Mutational analysis of a minibinder against a cyanobacterial acyl carrier protein

The site on this acyl carrier protein from Cyanophyceae poses a mixed chemical problem. Small polar residues adjoin exposed isoleucine and methionine side chains, and an acidic loop runs beside an arginine. A binder must cover nonpolar surface without stranding the polar and charged groups around it. All structures and outcomes described here are model predictions, and none comes from experiment.

Target sequence: MGHENNQTKEAIEEWLISYLAENLEMNQDEIDVDIPFDRYGLDSSTAIMMTGDLRDFIGFEIDETLPYDYPTIESLSQYLFDAQNNQSK

Starting binder sequence: SAAEAAQRRIDEGTRLVSENLPLVLAFERRAGGRGALREEAARFRRGLYYFRDAFDQVLAVPNPRFKKKLADAALAAVQSFSRRIARFLREN

Backbone model:
């Protein structure tokens, strides 16, 4: 499966919105990029699963606890966008 | 069965948390006022509590296929996290 390894911040945000909508059984318009994941009821076990799937999407290793450190879609997406640029070295 | 496989993953993951937590706590205490290293150890400690909570949540999942899916993901993640802890402790 050919994944692009260099995603825009917006693409990462859209992936996360889609993922949360599907896994929390919410409409995408109910998901705000500035609201913390725990406000949506995302528990640790589901957040860890999300991080594993997210690693497959972005194509590089990430800390499994990132949603704890970057608890909104916006902050996590910004971190990952910046981090992927550091992988090019 | 899916339930038995899930339980094995939960047991193994819980064991990894229990084994790493005292090592990270000891390092955090030893680091003292070394800001960056102490902060990194604190991130590992908070991550271990995060994994402990995750395995408790998986244990409560009633659907055995979904329970196994969550258990697989949590175990893989804590195994990777444990390897990073081991590298951190070895290098510092």
């Amino acid at each position: 499966m050919g994944h692009e390894n260099n995603q825009t911040k917006e693409a990462i945000e859209e992936w996360l919105i889609s993922y949360l909508a599907e896994n929390l059984e919410m409409n995408q318009d109910e998901i705000d990029v500035d609201i913390p994941f725990d406000r949506y009821g995302l528990d640790s076990s589901t957040a860890i699963m999300m991080t594993g799937d997210l690693r497959d999407f972005i194509g590089f290793e990430i800390d499994e606890t990132l949603p704890y450190d970057y608890p909104t879609i916006e902050s996590l997406s910004q971190y990952l966008f910046d981090a992927q640029n550091n992988q090019s070295k | 069965s899916a339930a038995e496989a899930a339980q094995r993953r939960i047991d193994e993951g819980t064991r990894l948390v229990s084994e790493n937590l005292p090592l990270v706590l000891a390092f955090e205490r030893r680091a003292g006022g070394r800001g960056a290293l102490r902060e990194e150890a604190a991130r590992f400690r908070r991550g271990l509590y995060y994994f402990r909570d995750a395995f408790d949540q998986v244990l409560a999942v009633p659907n055995p296929r979904f329970k196994k899916k969550l258990a697989d993901a949590a175990l893989a993640a804590v195994q990777s996290f444990s390897r990073r802890i081991a590298r951190f402790l070895r290098e510092n």

The 92-residue binder meets the target through its second and third helices. Each candidate carries mutations in the binder and is compared with the incumbent, the best design up to that point.

1. Ala54Ser adds a hydroxyl to a helix 2 residue that packs against target Ser44 and Ser45. The calculation disfavors the candidate. No reliable bound arrangement emerges, which suggests that this spot has little room for an extra polar group, even beside serines.

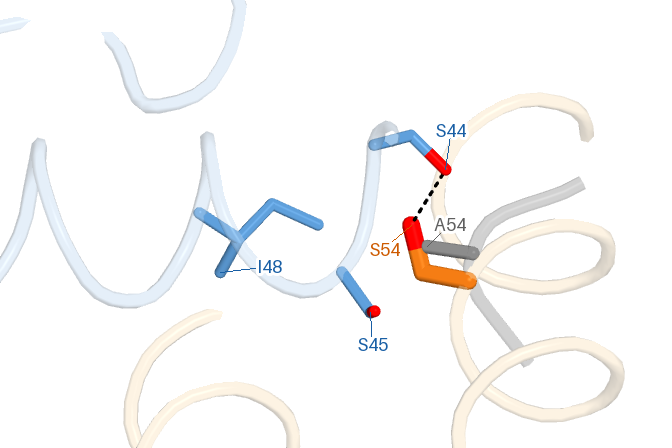
Ala54Ser near target Ser44, Ser45 and Ile48, with the old side chain gray, the new one orange and target residues blue. Here and below, any dashes link polar atoms that lie close in one sampled model; only those that persist from model to model count as bonds in the text.

2. Ala54Gln puts a longer, flexible amide against the same target serines. Predicted binding is much weaker. The model cannot place the binder with confidence, plausibly because glutamine crowds a close approach between the helices.

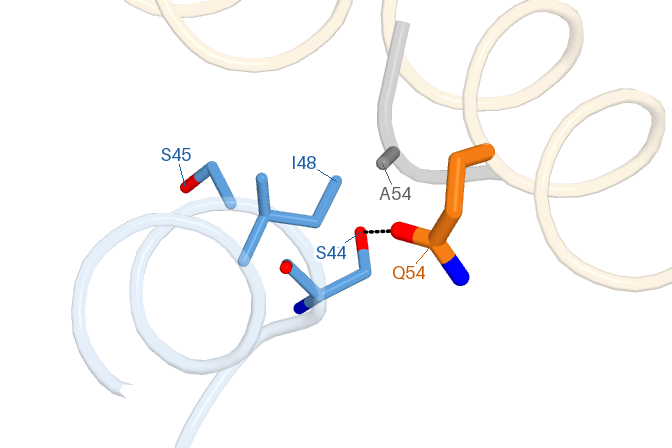
Ala54Gln with target Ser44, Ser45 and Ile48.

3. Ser80Arg/Phe81Tyr alters helix 3, where Ser80 hydrogen-bonds to target Glu64 and Phe81 grazes target Asp63, Glu64 and Thr65. This candidate is predicted to bind more tightly and becomes the incumbent. Arg80 forms a salt bridge with Glu64 and rests against target Arg55 despite their like charges, while Tyr81 remains peripheral. The ion pair is a plausible source of the gain, although the mutations are not tested separately.

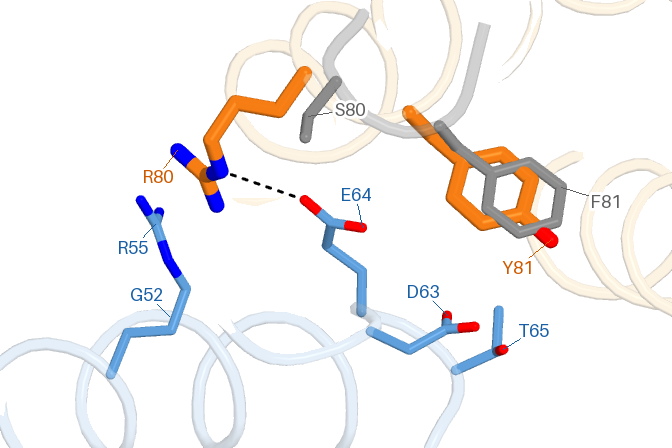
Ser80Arg/Phe81Tyr with target Arg55, Asp63, Glu64 and Thr65.

4. Tyr50Phe removes the hydroxyl from a helix 2 ring that lies against target Ser44, Ile48 and Thr65. The change is disfavored by the calculation. Phe50 only brushes target Ser44 and Tyr68, and binder Phe51 loses its packing on target Glu64. The hydroxyl may help seat the ring on this partly polar surface.

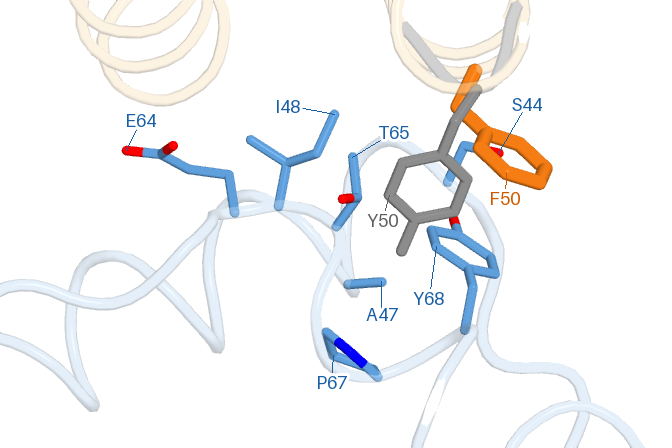
Tyr50Phe with target Ser44, Ile48, Thr65 and Tyr68.

5. Gly47Phe/Lys69Ile replaces a helix 2 glycine that skims target Thr65 and a helix 3 lysine that packs on target Met49. Weaker binding is predicted. Phe47 settles against Thr65, but Ile69 hardly reaches Met49, and target Glu64 loses its contact with binder Phe51 and its salt bridge with binder Arg84. The new packing apparently fails to repay these losses.

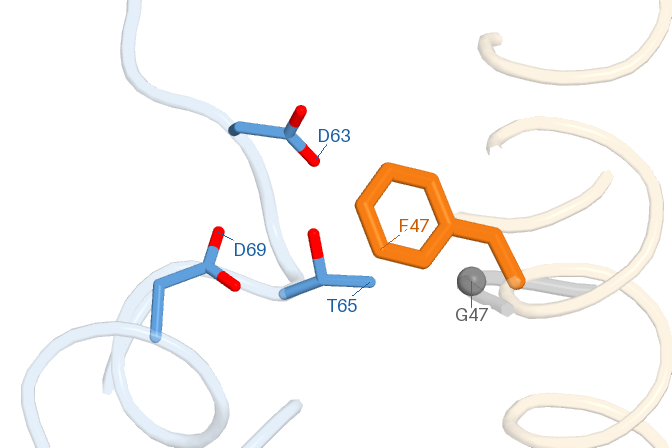
Gly47Phe with target Asp63, Thr65 and Asp69.

6. Ala54Phe sets an aromatic ring where alanine meets target Ser44 and Ser45. The calculation strongly disfavors it, and the binder has no dependable placement. Since polar and nonpolar enlargements both fare poorly, size is the likelier obstacle.

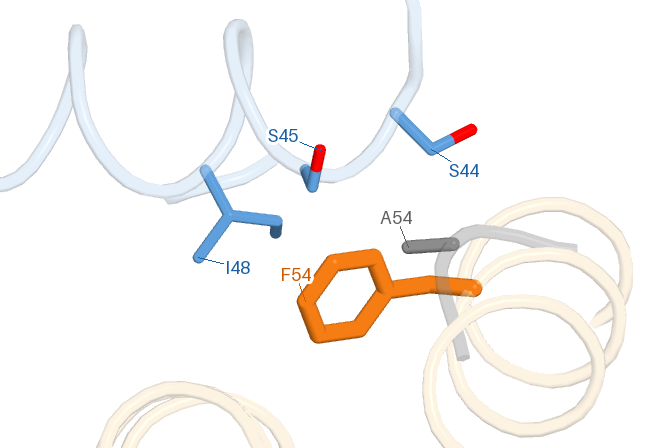
Ala54Phe with target Ser44, Ser45 and Ile48.

7. Ala54Pro/Arg80His changes both the alanine against the target serines and the arginine paired with target Glu64. The candidate is predicted to bind more weakly, and its position on the target is uncertain. Proline can distort a helix, and histidine is shorter than arginine and mostly uncharged, so either could be responsible.

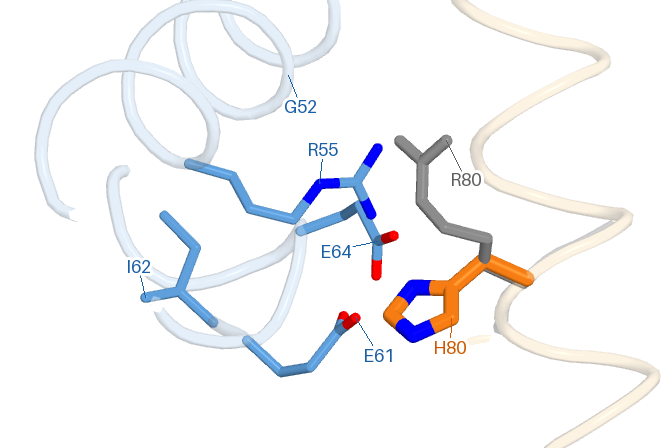
Arg80His with target Arg55, Glu61 and Glu64.

8. Phe66Arg exchanges a helix 3 ring, in marginal contact with target Met49, for a cation. The calculation favors the exchange, giving a new incumbent. Arg66 makes only glancing contact with target Thr46, which does little to explain the gain. An exposed edge of an acidic protein may simply suit arginine better than phenylalanine.

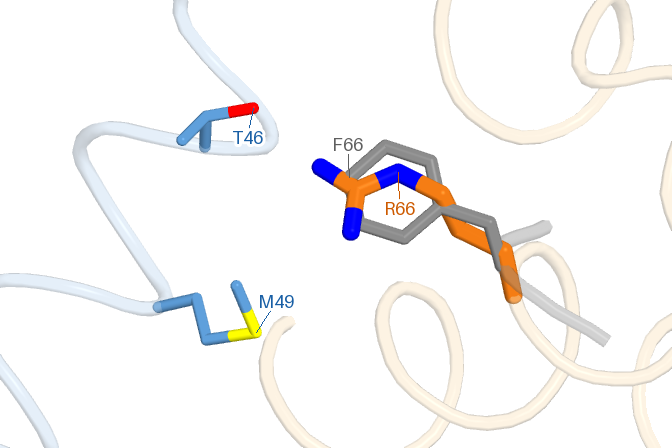
Phe66Arg with target Thr46 and Met49.

9. Arg66Lys/Arg84Tyr replaces the arginine near target Thr46 and a helix 3 arginine that forms salt bridges with target Asp63 and Glu64. Predicted binding weakens. Lys66 has no persistent partner, and Tyr84 just grazes target Glu61 and Ile62. Binder Arg46 gains packing on target Tyr68, while binder Arg80 loses its packing on target Arg55. Lost charge pairing at the acidic loop is a likely cost, though it is not isolated.

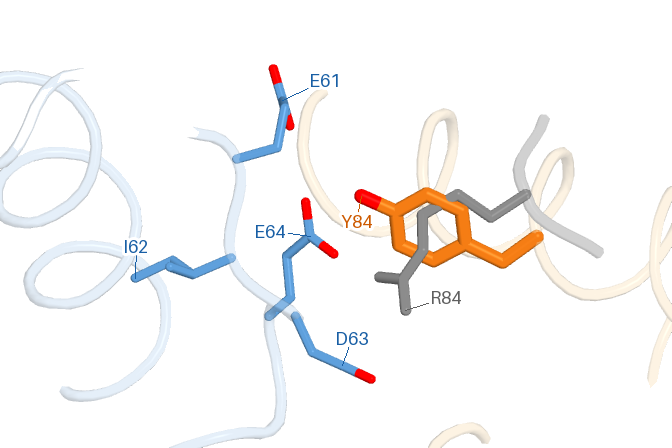
Arg84Tyr with target Glu61, Ile62, Asp63 and Glu64.

10. Tyr50Trp/Arg80Glu/Arg84Met enlarges the ring on target Ser44, Ile48 and Thr65 and replaces the arginines facing the target's acidic loop. The combination is heavily disfavored by the calculation and yields no trustworthy complex. Glu80 could repel target Glu64, Met84 cannot form salt bridges, and tryptophan may not fit, but their shares cannot be separated.

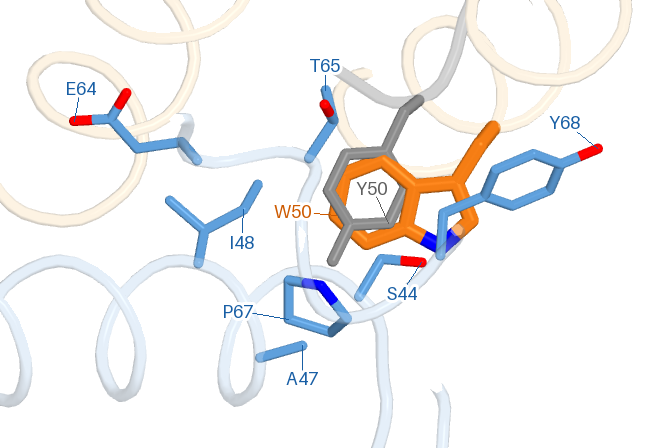
Tyr50Trp with target Ser44, Ile48, Thr65 and Tyr68.

11. Gln57Asn shortens a helix 2 amide that packs on target Asp43 and Ser44 and hydrogen-bonds to the backbone of target Ser44 and Ser45. Tighter binding is predicted, and the candidate takes over as incumbent. Asn57 stays against Asp43 and hydrogen-bonds to Ser44, which also gains hydrogen bonds from binder Asp53 and the backbone of binder Ala54. The shorter side chain seems to let helix 2 close around this serine.

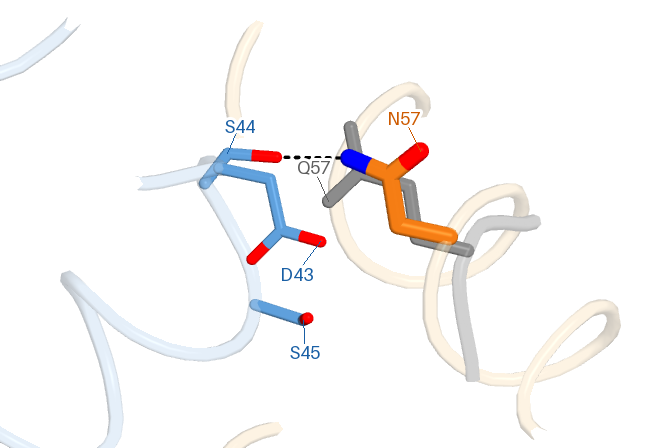
Gln57Asn with target Asp43, Ser44 and Ser45.

12. Ala74Arg introduces a long, charged side chain on helix 3, where alanine lightly touches target Ile48. The candidate is predicted to bind far more weakly. No convincing docked structure results, perhaps because the guanidinium group would be confined beside nonpolar surface.

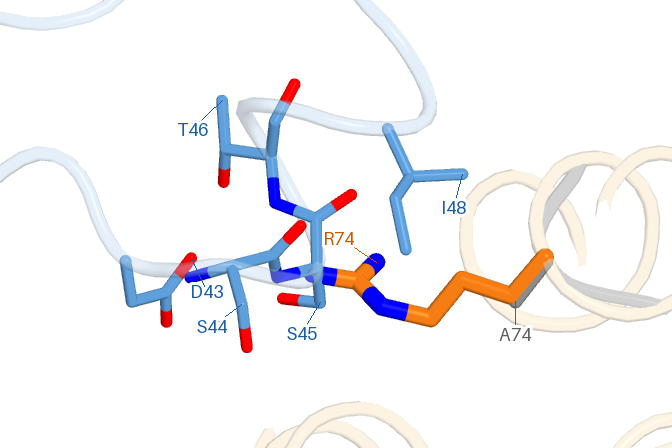
Ala74Arg laid onto the incumbent's pose, with target Ser44, Ser45, Thr46 and Ile48.

13. Ala74Leu offers a branched hydrocarbon at the same position beside target Ile48. The prediction is essentially unchanged, and the incumbent stays. Leu74 packs on target Ser45 and Ile48, so some nonpolar bulk appears to fit, although the added contact brings no computed advantage.

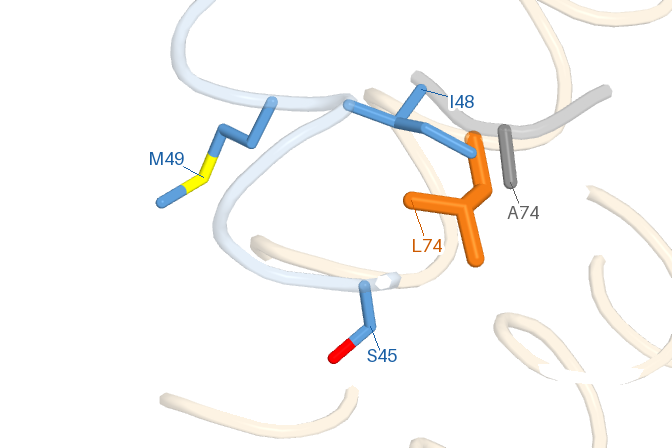
Ala74Leu with target Ser45, Ile48 and Met49.

14. Thr14Leu/Phe51Met/Ala76Pro combines a change to the helix 2 ring lying on target Ile48 and Glu64 with changes in helices 1 and 3 at positions lacking stable target contact. The calculation is indifferent, so none is retained. Met51 keeps Glu64 but gives up Ile48, Leu14 and Pro76 remain unengaged, and binder Arg43 gains a salt bridge with target Asp63. These effects may cancel.

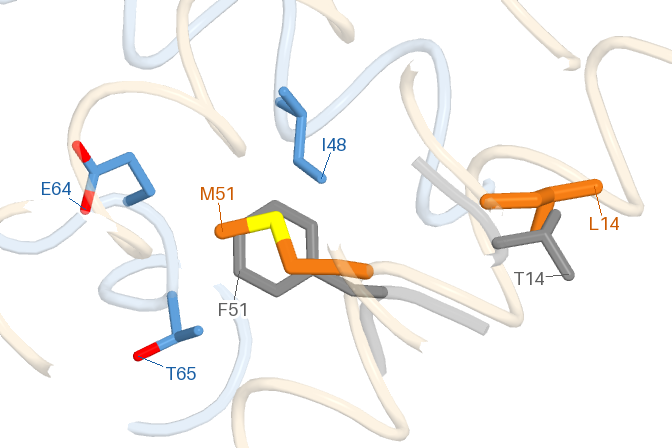
Phe51Met and Thr14Leu, with target Ile48, Glu64 and Thr65.

15. Lys69Glu/Arg80Phe reverses the charge of the residue on target Met49 and replaces the arginine paired with target Glu64. The calculation disfavors this pair. Glu69 still packs on Met49, but Phe80 makes no lasting contact, and binder Leu70 slips off target Ser45. The missing salt bridge and reduced positive charge probably both work against binding to an acidic surface.

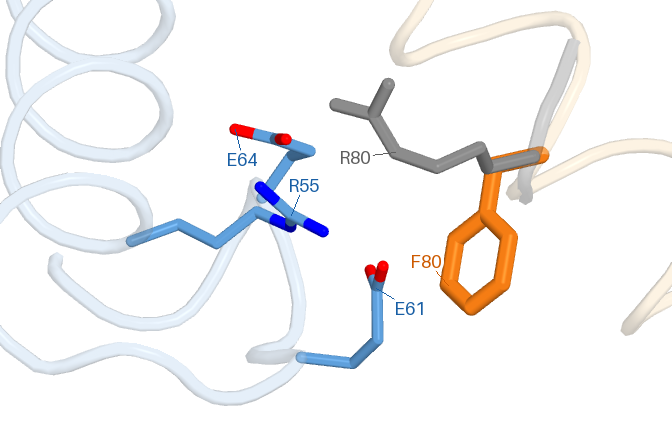
Arg80Phe with target Arg55, Glu61 and Glu64.

16. Ala54Gly/Val61Glu/Lys69Arg trims the alanine against target Ser44 and Ser45, changes a loop valine with no regular target contact, and replaces the lysine on target Met49. The candidate is predicted to bind more tightly and becomes the incumbent. Gly54 lightly touches the serines and target Ile48, Glu61 stays unengaged, and Arg69 preserves the Met49 packing. Binder Asp53 now packs on Ser44, binder Asn57 shifts its hydrogen bond to that serine's backbone, and binder Arg43 pairs with target Asp63. Relief of crowding would fit the other results at position 54, but no single mutation can be credited.

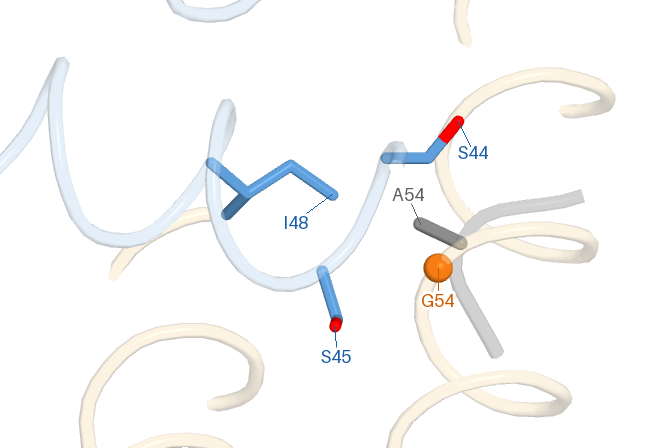
Ala54Gly with target Ser44, Ser45 and Ile48.

Candidate 16 is the best design overall. It carries Ala54Gly/Gln57Asn/Val61Glu/Phe66Arg/Lys69Arg/Ser80Arg/Phe81Tyr, is strongly favored over the starting binder by the calculation, and has a confidently modelled interface.

Final binder sequence: SAAEAAQRRIDEGTRLVSENLPLVLAFERRAGGRGALREEAARFRRGLYYFRDGFDNVLAEPNPRRKKRLADAALAAVQRYSRRIARFLREN

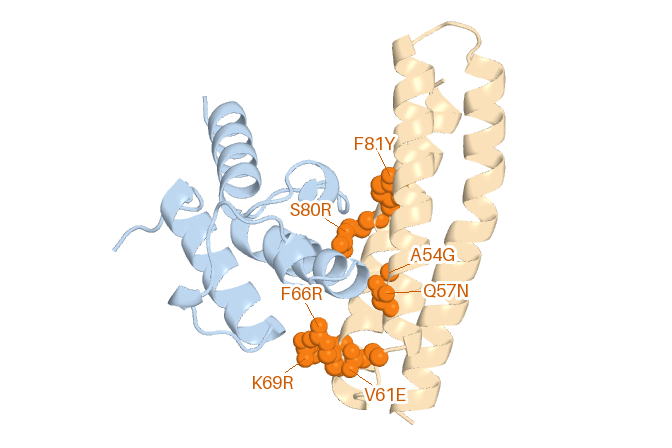
The final complex, with the target pale blue, the binder pale orange and side chains that differ from the start as orange spheres.

The predictions favor a binder that answers each part of this site separately. At the acidic patch they favor arginines: binder Arg80 and Arg84 pair with target Glu64, Arg84 and Arg43 with target Asp63, and Arg43 also with target Asp69. Around target Ser44 and Ser45 they favor a close fit, with glycine or alanine at binder position 54 and short hydrogen-bonding side chains at Asp53 and Asn57. Target Ile48 is covered by binder Tyr50, preferred to phenylalanine, and by Phe51. Target Met49 takes hydrocarbon packing from binder Leu70, Ala73 and the long side chain of Arg69. At the edge, binder Arg66 hydrogen-bonds to target Asn23 and Thr46 in the final model. The calculations argue against anything larger than alanine at binder position 54, against arginine at 74, and against combinations that give up Arg80 or Arg84.